The target is an N-acetyltransferase from Halobacillus.

Target sequence: MKYNIRKAKAADAEEIAKVSTSSWKSTYENILPDSFLSSLDPRNKRSKWEEFIVEEAENFVYVVETMDGEVVGFCHGGLERTRNYPFRGELYAIYFYKEVQGDGLGQKLLEVLARKLQSEGIQSMLVWVLEENPYRRFYETLGGAVLDEKQITIDGYELTEVAYGWTDVSVMINN

Starting minibinder: SVPARLIDDFYEAMRRSGLKDPRLRRLAREVEDAERLSREKKERLLEEIERYVEENASDRKARFYALYLAEIIKSMLEQQ

Here is the predicted structure of the unmutated complex.
Amino acid sequence: MKYNIRKAKAADAEEIAKVSTSSWKSTYENILPDSFLSSLDPRNKRSKWEEFIVEEAENFVYVVETMDGEVVGFCHGGLERTRNYPFRGELYAIYFYKEVQGDGLGQKLLEVLARKLQSEGIQSMLVWVLEENPYRRFYETLGGAVLDEKQITIDGYELTEVAYGWTDVSVMINN
Amino acid sequence: SVPARLIDDFYEAMRRSGLKDPRLRRLAREVEDAERLSREKKERLLEEIERYVEENASDRKARFYALYLAEIIKSMLEQQ
Repeated sequence: MKYNIRKAKAADAEEIAKVSTSSWKSTYENILPDSFLSSLDPRNKRSKWEEFIVEEAENFVYVVETMDGEVVGFCHGGLERTRNYPFRGELYAIYFYKEVQGDGLGQKLLEVLARKLQSEGIQSMLVWVLEENPYRRFYETLGGAVLDEKQITIDGYELTEVAYGWTDVSVMINN
Repeated sequence: SVPARLIDDFYEAMRRSGLKDPRLRRLAREVEDAERLSREKKERLLEEIERYVEENASDRKARFYALYLAEIIKSMLEQQ
């Protein structure tokens, strides 16, 4: 199946929220409580995604769509949120419907994000990912180096996040 | 050559975060000039940075700064 990658539009917000919610449920089903995952509702996230998409200076949002125009994946990046680290860019989220995972779309999306970061004069990036996320090795295959771990709390549950970093995002581009 | 932007980002981040660490600043200066170093000297600089990481294992911010420098040196070593 062929896919198209493009910059997100405000009209994509509902579909992005659906992909995000579906991917959270499928990715974390054995990591986070079922009650928490069942409470996730994409309708509660539509306006927030609209806000992110229209704030283009702060939010770099790209979608993967089928040839019929169905959004099946997205990424969301921007400046590193704390402003306290030398890594200037950050990948905030990357998610796909489970059915399209493994098609190399994550690498293609991150290549587009990396080009955007470079166009803004940003050469470095980090991402935080749950330690138990079964797909986190994806970042290692793209040349990300393990930087650190931290404890976070989601719905009262303590979890570990791992940071991956790149001092040169161009390694995601090409090949 | 070490991209000037990466080192400028390091110093700007130290200023923004209020991190005052003379050893990290000295390491950053050594990394800034590291392209001229032999492979052996780059490896020794990387080892010094990694020792800093071990000695500061409980300080996440300091560790991130050191690992950023380590990645720059590793990139140079991969080009040789």

All structures and binding outcomes here are computational predictions, not measured results.

Problem: What happens when Arg60, in the binder's fourth helix, is mutated to Met?

Solution: The calculation favors this variant, which becomes the current lead. Arg60 forms a salt bridge with the target's Asp148, hydrogen-bonds to the Glu149 backbone and touches Lys150. Met keeps only a contact with Asp148 but reaches the target's Trp128. A flexible, nonpolar chain beside that aromatic ring seems worth more than the polar links.

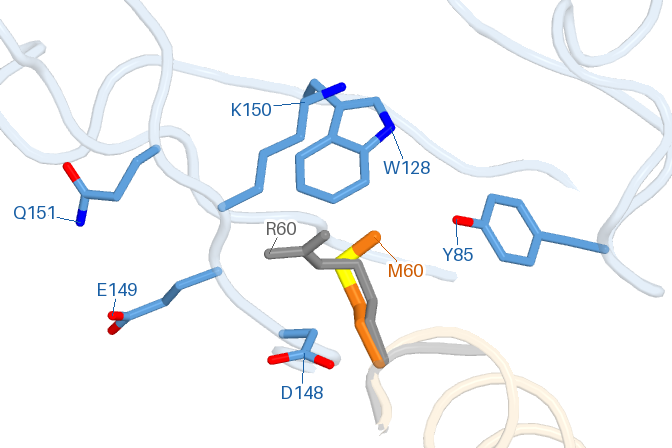
Arg60 to Met near target Trp128, Asp148 and Lys150, with the old side chain gray, the new one orange and target residues blue. Dashes in these pictures mark polar contacts in a single prediction; the description keeps to bonds found in a majority of the models.

Problem: How does the binder fare with Leu6 to Phe in helix 1, plus Arg63 to Gln and Leu67 to Ile in helix 4?

Solution: The combination is predicted to be severely damaging. In the current lead, the leucines meet the target's Thr167 and Leu147, respectively, and Arg63 pairs with its Asp148. Gln cannot supply that charge, but no reliable complex emerges and the mutations cannot be judged separately.

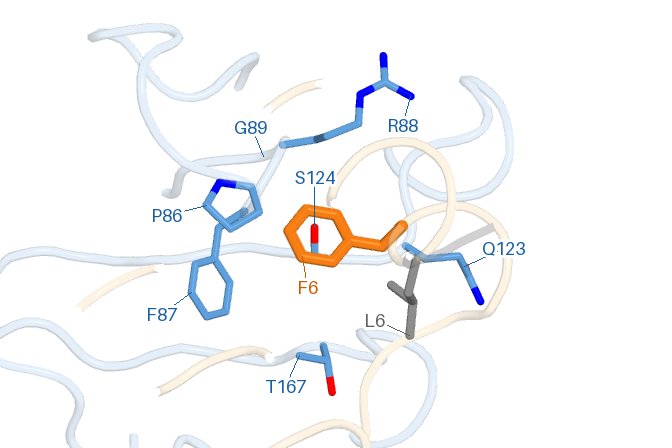
Leu6 to Phe, overlaid on the earlier pose near target Arg88, Ser124 and Thr167.

Problem: What comes of mutating Glu71 to Gln in helix 4?

Solution: This variant is disfavored by the calculation. Glu71 lies against the target's Ala145 and Thr167. Gln keeps Thr167 and gains a hydrogen bond to the Gly165 backbone, but leaves Ala145. That lost contact, or the lost charge, may outweigh the new bond.

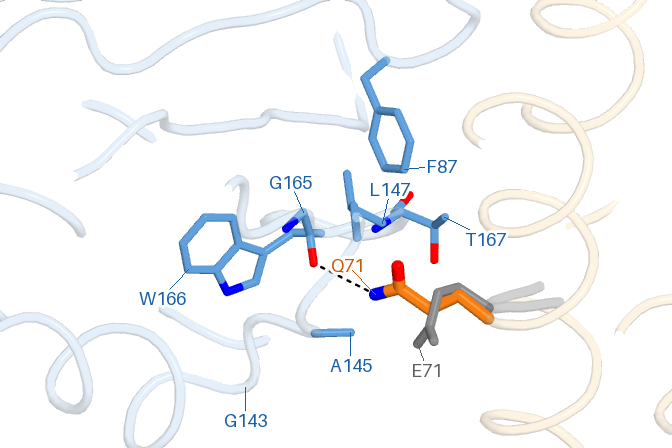
Glu71 to Gln near target Ala145, Gly165 and Thr167.

Problem: What if Arg5 to Gln and Asp9 to Pro, in helix 1, accompany Phe64 to Leu in helix 4?

Solution: The calculation strongly disfavors them, and cannot place the binder with confidence. In the current lead, Arg5 touches the target's Gln123 and Asp9 its Arg88, while Phe64 fills a largely hydrophobic pocket including Tyr85, Phe87, Trp128 and Leu147. Proline disrupts helices, making it a plausible but unproven cause.

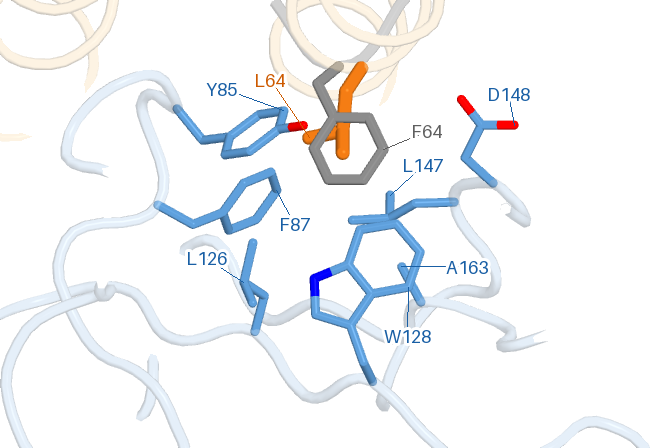
Phe64 to Leu among target Tyr85, Phe87, Trp128 and Leu147.

Problem: How do Phe10 to Tyr in helix 1 and Lys61 to Ser and Glu71 to Gln in helix 4 act together?

Solution: Heavy damage is predicted, and the binder's position becomes uncertain. Phe10 ordinarily rests on the target's Pro86, and Lys61 on its Tyr85. Gln71 alone costs less, so the added hydroxyl at 10 or the shorter chain at 61 probably contributes.

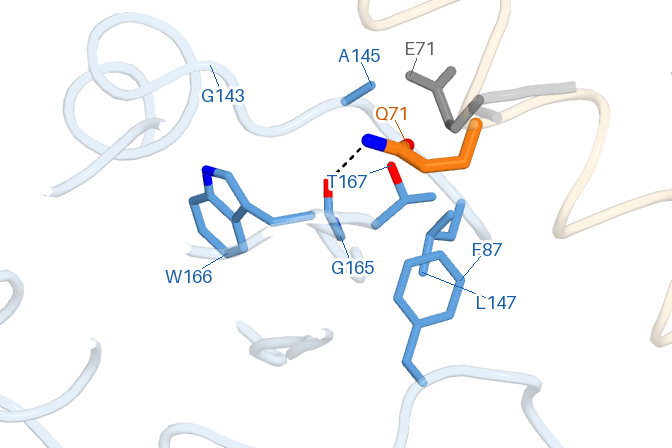
Glu71 to Gln beside target Ala145, Leu147 and Thr167.

Problem: What follows from Lys61 to Ile with Phe64 to Ile, both in helix 4?

Solution: The pair is strongly disfavored by the calculation. Both original residues touch the target's Tyr85, and branched replacements might alter the fit around its ring. Without a dependable model of the complex, neither mutation can be singled out.

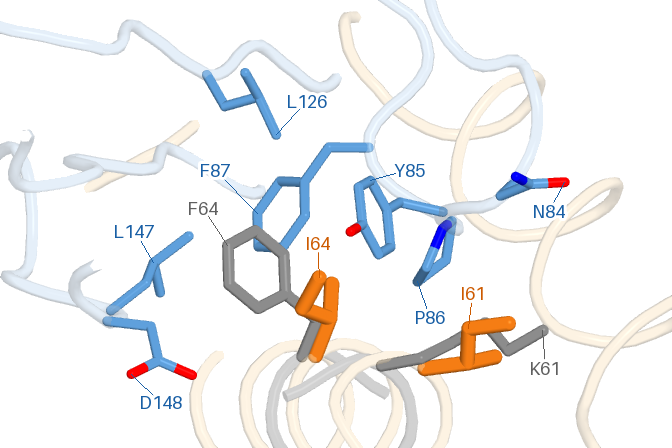
Lys61 to Ile and Phe64 to Ile, overlaid on the earlier pose near target Tyr85, Phe87 and Leu147.

Problem: Consider Ala13 to Arg in helix 1, with Lys61 to Glu and Ile72 to Met in helix 4. What is the effect?

Solution: This variant is predicted to be very damaging, with no trustworthy binding arrangement. Ala13 sits against the target's loop at Tyr85 and Pro86, where Arg may not fit. However, the variant also reverses the charge beside the target's Tyr85 and changes the residue touching its Thr167.

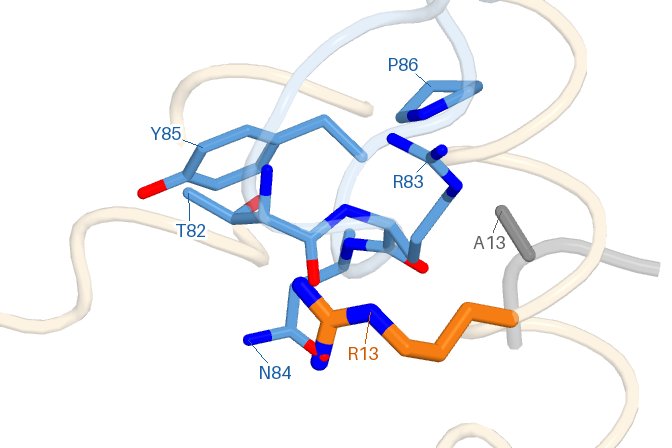
Ala13 to Arg, overlaid on the earlier pose near target Asn84, Tyr85 and Pro86.

Problem: What does Phe64 to Tyr do on its own?

Solution: The calculation disfavors it by a wide margin. Tyr still touches the target's Tyr85, Trp128 and Asp148, but loses Phe87, Leu126, Leu147 and Ala163. The hydroxyl probably keeps the ring from settling into this nonpolar pocket.

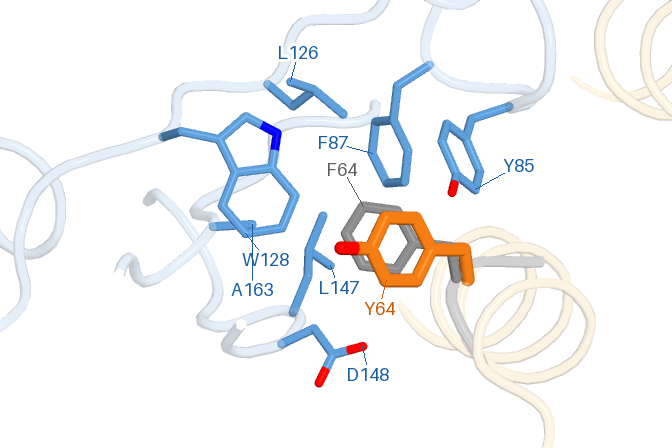
Phe64 to Tyr among target Phe87, Leu126, Trp128 and Leu147.

Problem: How does helix 1 respond to Asp9 to Glu with Arg16 to Leu?

Solution: Predicted damage is severe. Glu9 leaves the target's Arg88 to hydrogen-bond with Ser124 and the Gln123 backbone. Leu16 cannot replace the arginine's bonds to the target backbone at Arg83 and Tyr85, and makes no lasting contact. The binder's Phe10 also loses the target's Pro86, suggesting a weakened hold on this loop.

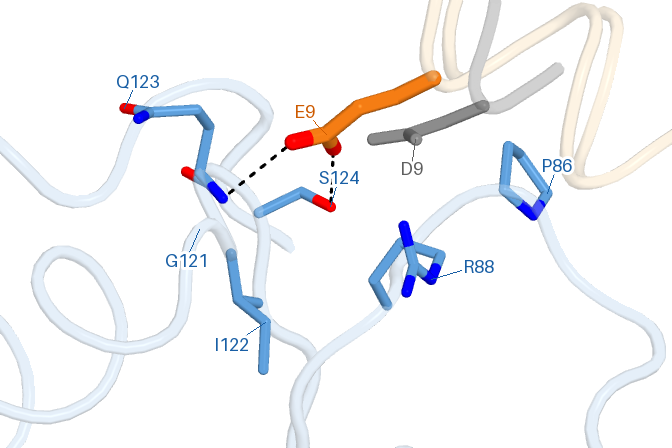
Asp9 to Glu near target Arg88, Gln123 and Ser124.

Problem: What about Arg5 to Trp, early in helix 1?

Solution: It is heavily disfavored by the calculation. Trp keeps the target's Gln123 and adds Asp168, but the binder's Phe10 and Ile72 lose their contacts with the target's Pro86 and Thr167. The bulky ring may nudge the binder out of position.

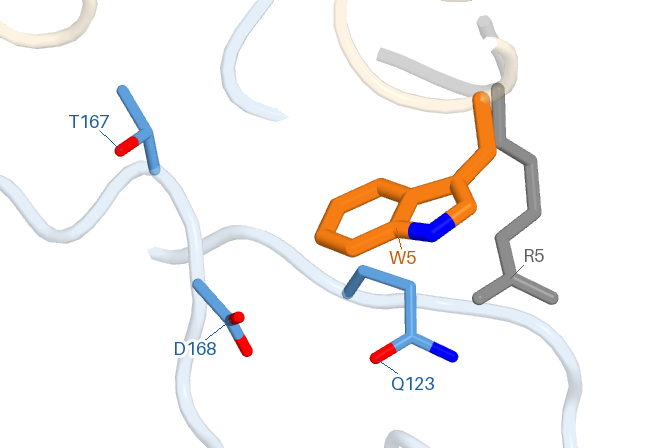
Arg5 to Trp near target Gln123, Thr167 and Asp168.

Problem: What results from Asp9 to Ser alone?

Solution: The mutation is predicted to be highly damaging, and no convincing complex forms. Asp9 lies against the target's positively charged Arg88. Although no salt bridge is modelled, a short acidic side chain may suit this spot better than a neutral one.

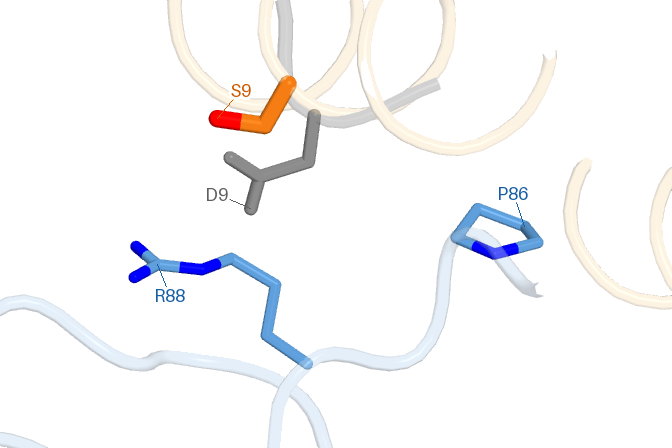
Asp9 to Ser, overlaid on the earlier pose near target Pro86 and Arg88.

Problem: How does Tyr68 to Asp, in helix 4, compare with the current lead?

Solution: The calculation strongly disfavors it and finds no reliable placement. Tyr68 covers the target's Pro86, Phe87 and Thr167. Asp removes the ring and puts a charge against a mostly nonpolar patch, which likely explains the loss.

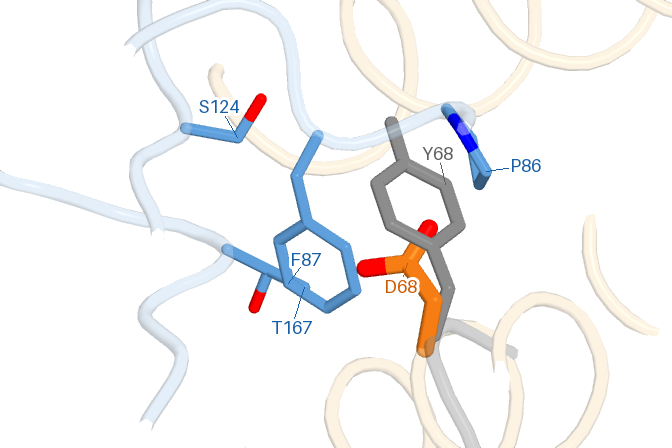
Tyr68 to Asp, overlaid on the earlier pose near target Pro86, Phe87 and Thr167.

Problem: What happens with Tyr65 to His and Tyr68 to Phe together in helix 4?

Solution: The pair is predicted to be advantageous, and this variant becomes the current lead. Phe68 retains the tyrosine's partners, so that hydroxyl appears dispensable. His65 keeps the target's Pro86 but gives up Tyr85 and a hydrogen bond to the Asn84 backbone. The binder's Met60 and Lys61 now reach those residues, respectively, and its Arg5 bonds to the target's Gly121 backbone, while Ile72 loses contact. Which mutation drives the gain is unresolved.

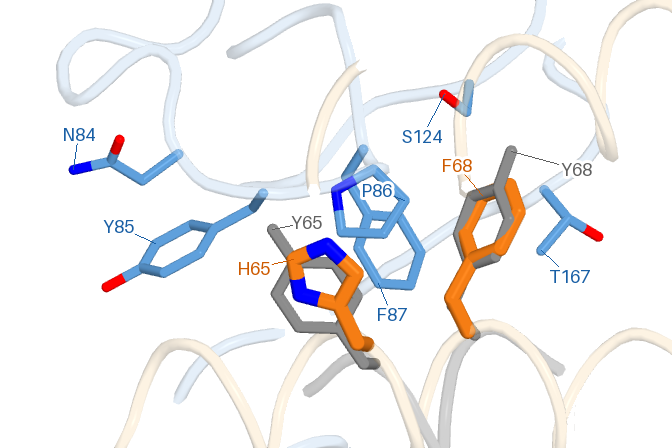
Tyr65 to His and Tyr68 to Phe near target Asn84, Pro86 and Phe87.

Problem: What is the effect of Val2 to Leu in helix 1, with Phe64 to Ile and Leu67 to His in helix 4?

Solution: The calculation favors this variant, so all three mutations pass into the current lead. Leu2 reaches the target's Gln123 and Asp168, where Val makes no lasting contact. His67 stays against the target's Leu147 and adds a hydrogen bond to its backbone. Ile64 keeps the pocket nonpolar, trading the target's Leu126 for Phe87. Credit cannot be divided, but Ile64, earlier part of a disfavored pair, is evidently acceptable in this setting.

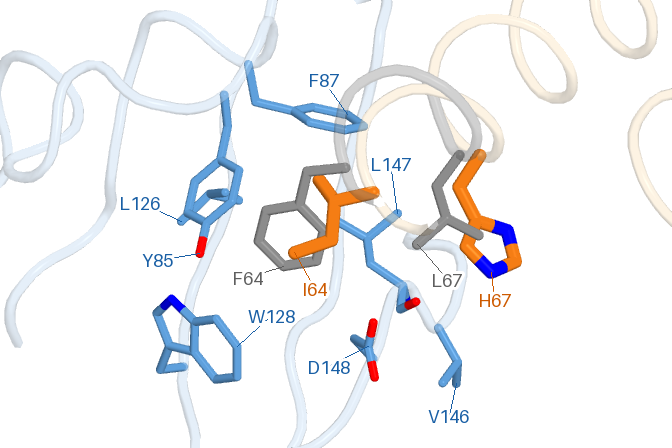
Phe64 to Ile and Leu67 to His near target Phe87, Trp128 and Leu147.

Problem: What does Leu6 to Asn do in helix 1?

Solution: It is predicted to be tolerated, with essentially no change, and the current lead keeps Leu. Asn replaces a nonpolar contact with the target's Thr167 by a hydrogen bond to that residue's backbone, apparently an even exchange.

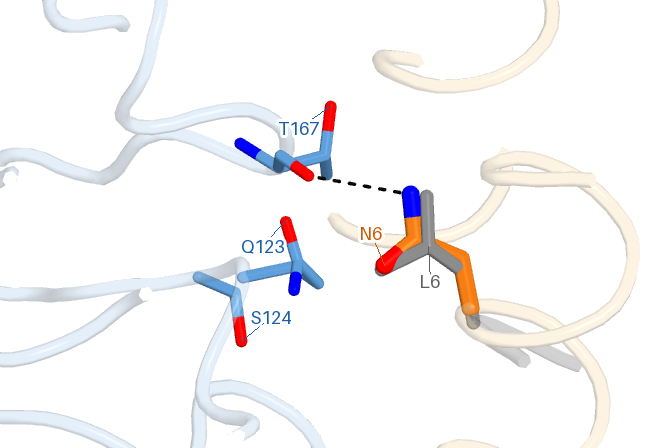
Leu6 to Asn near target Gln123, Ser124 and Thr167.

Problem: How do Leu6 to Pro and Arg16 to Lys fare in the same helix?

Solution: They are disfavored by the calculation. Pro6 loses the target's Thr167, and the binder's Leu2 lets go of Gln123 and Asp168, perhaps because proline distorts the helix. Lys16 only grazes the target's Arg83 and Asn84, without the arginine's backbone hydrogen bond. Either mutation could be responsible.

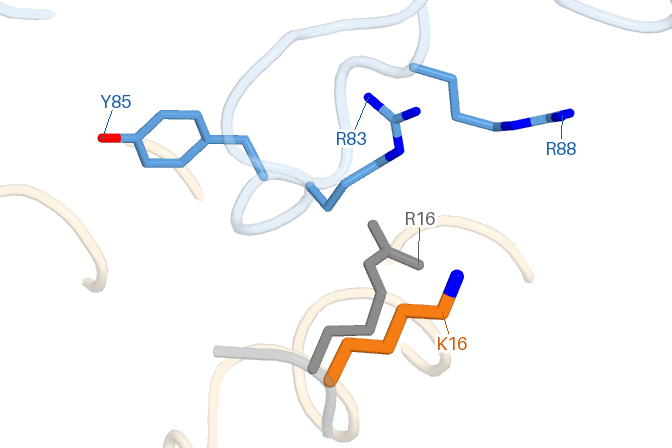
Arg16 to Lys near target Arg83, Tyr85 and Arg88.

The best design overall carries Val2 to Leu, Arg60 to Met, Phe64 to Ile, Tyr65 to His, Leu67 to His and Tyr68 to Phe. The calculation favors it greatly over the start and models its interface with confidence.

Final sequence: SLPARLIDDFYEAMRRSGLKDPRLRRLAREVEDAERLSREKKERLLEEIERYVEENASDMKARIHAHFLAEIIKSMLEQQ

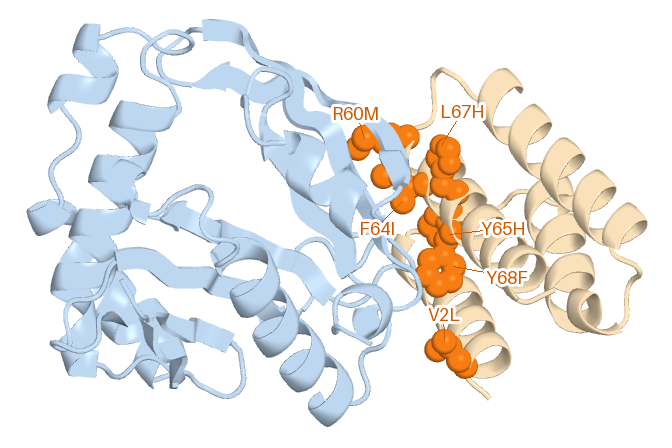
The whole final complex, with the target pale blue, the binder pale orange and side chains that differ from the start as orange spheres.

For this target, the predictions favor a nonpolar center on the binder's helix 4: Met60 against the target's Trp128, Ile or Phe at 64 in the pocket by Tyr85, Phe87 and Leu147, and an aromatic ring at 68 over Pro86. Around it, they favor keeping the binder's Asp9 beside the target's Arg88 and Glu71 beside Ala145, while position 6 accepts Leu or Asn.

Evidence from combined mutations is less certain, but supports Leu2, a small residue at 13, Lys61, His65, Arg63 paired with the target's Asp148, and Arg16 and His67 bonding to the target's backbone. The predictions argue against a hydroxyl on the ring at 64, Asp at 68, Trp at 5, Ser at 9, Gln at 71 and, probably, proline within helix 1.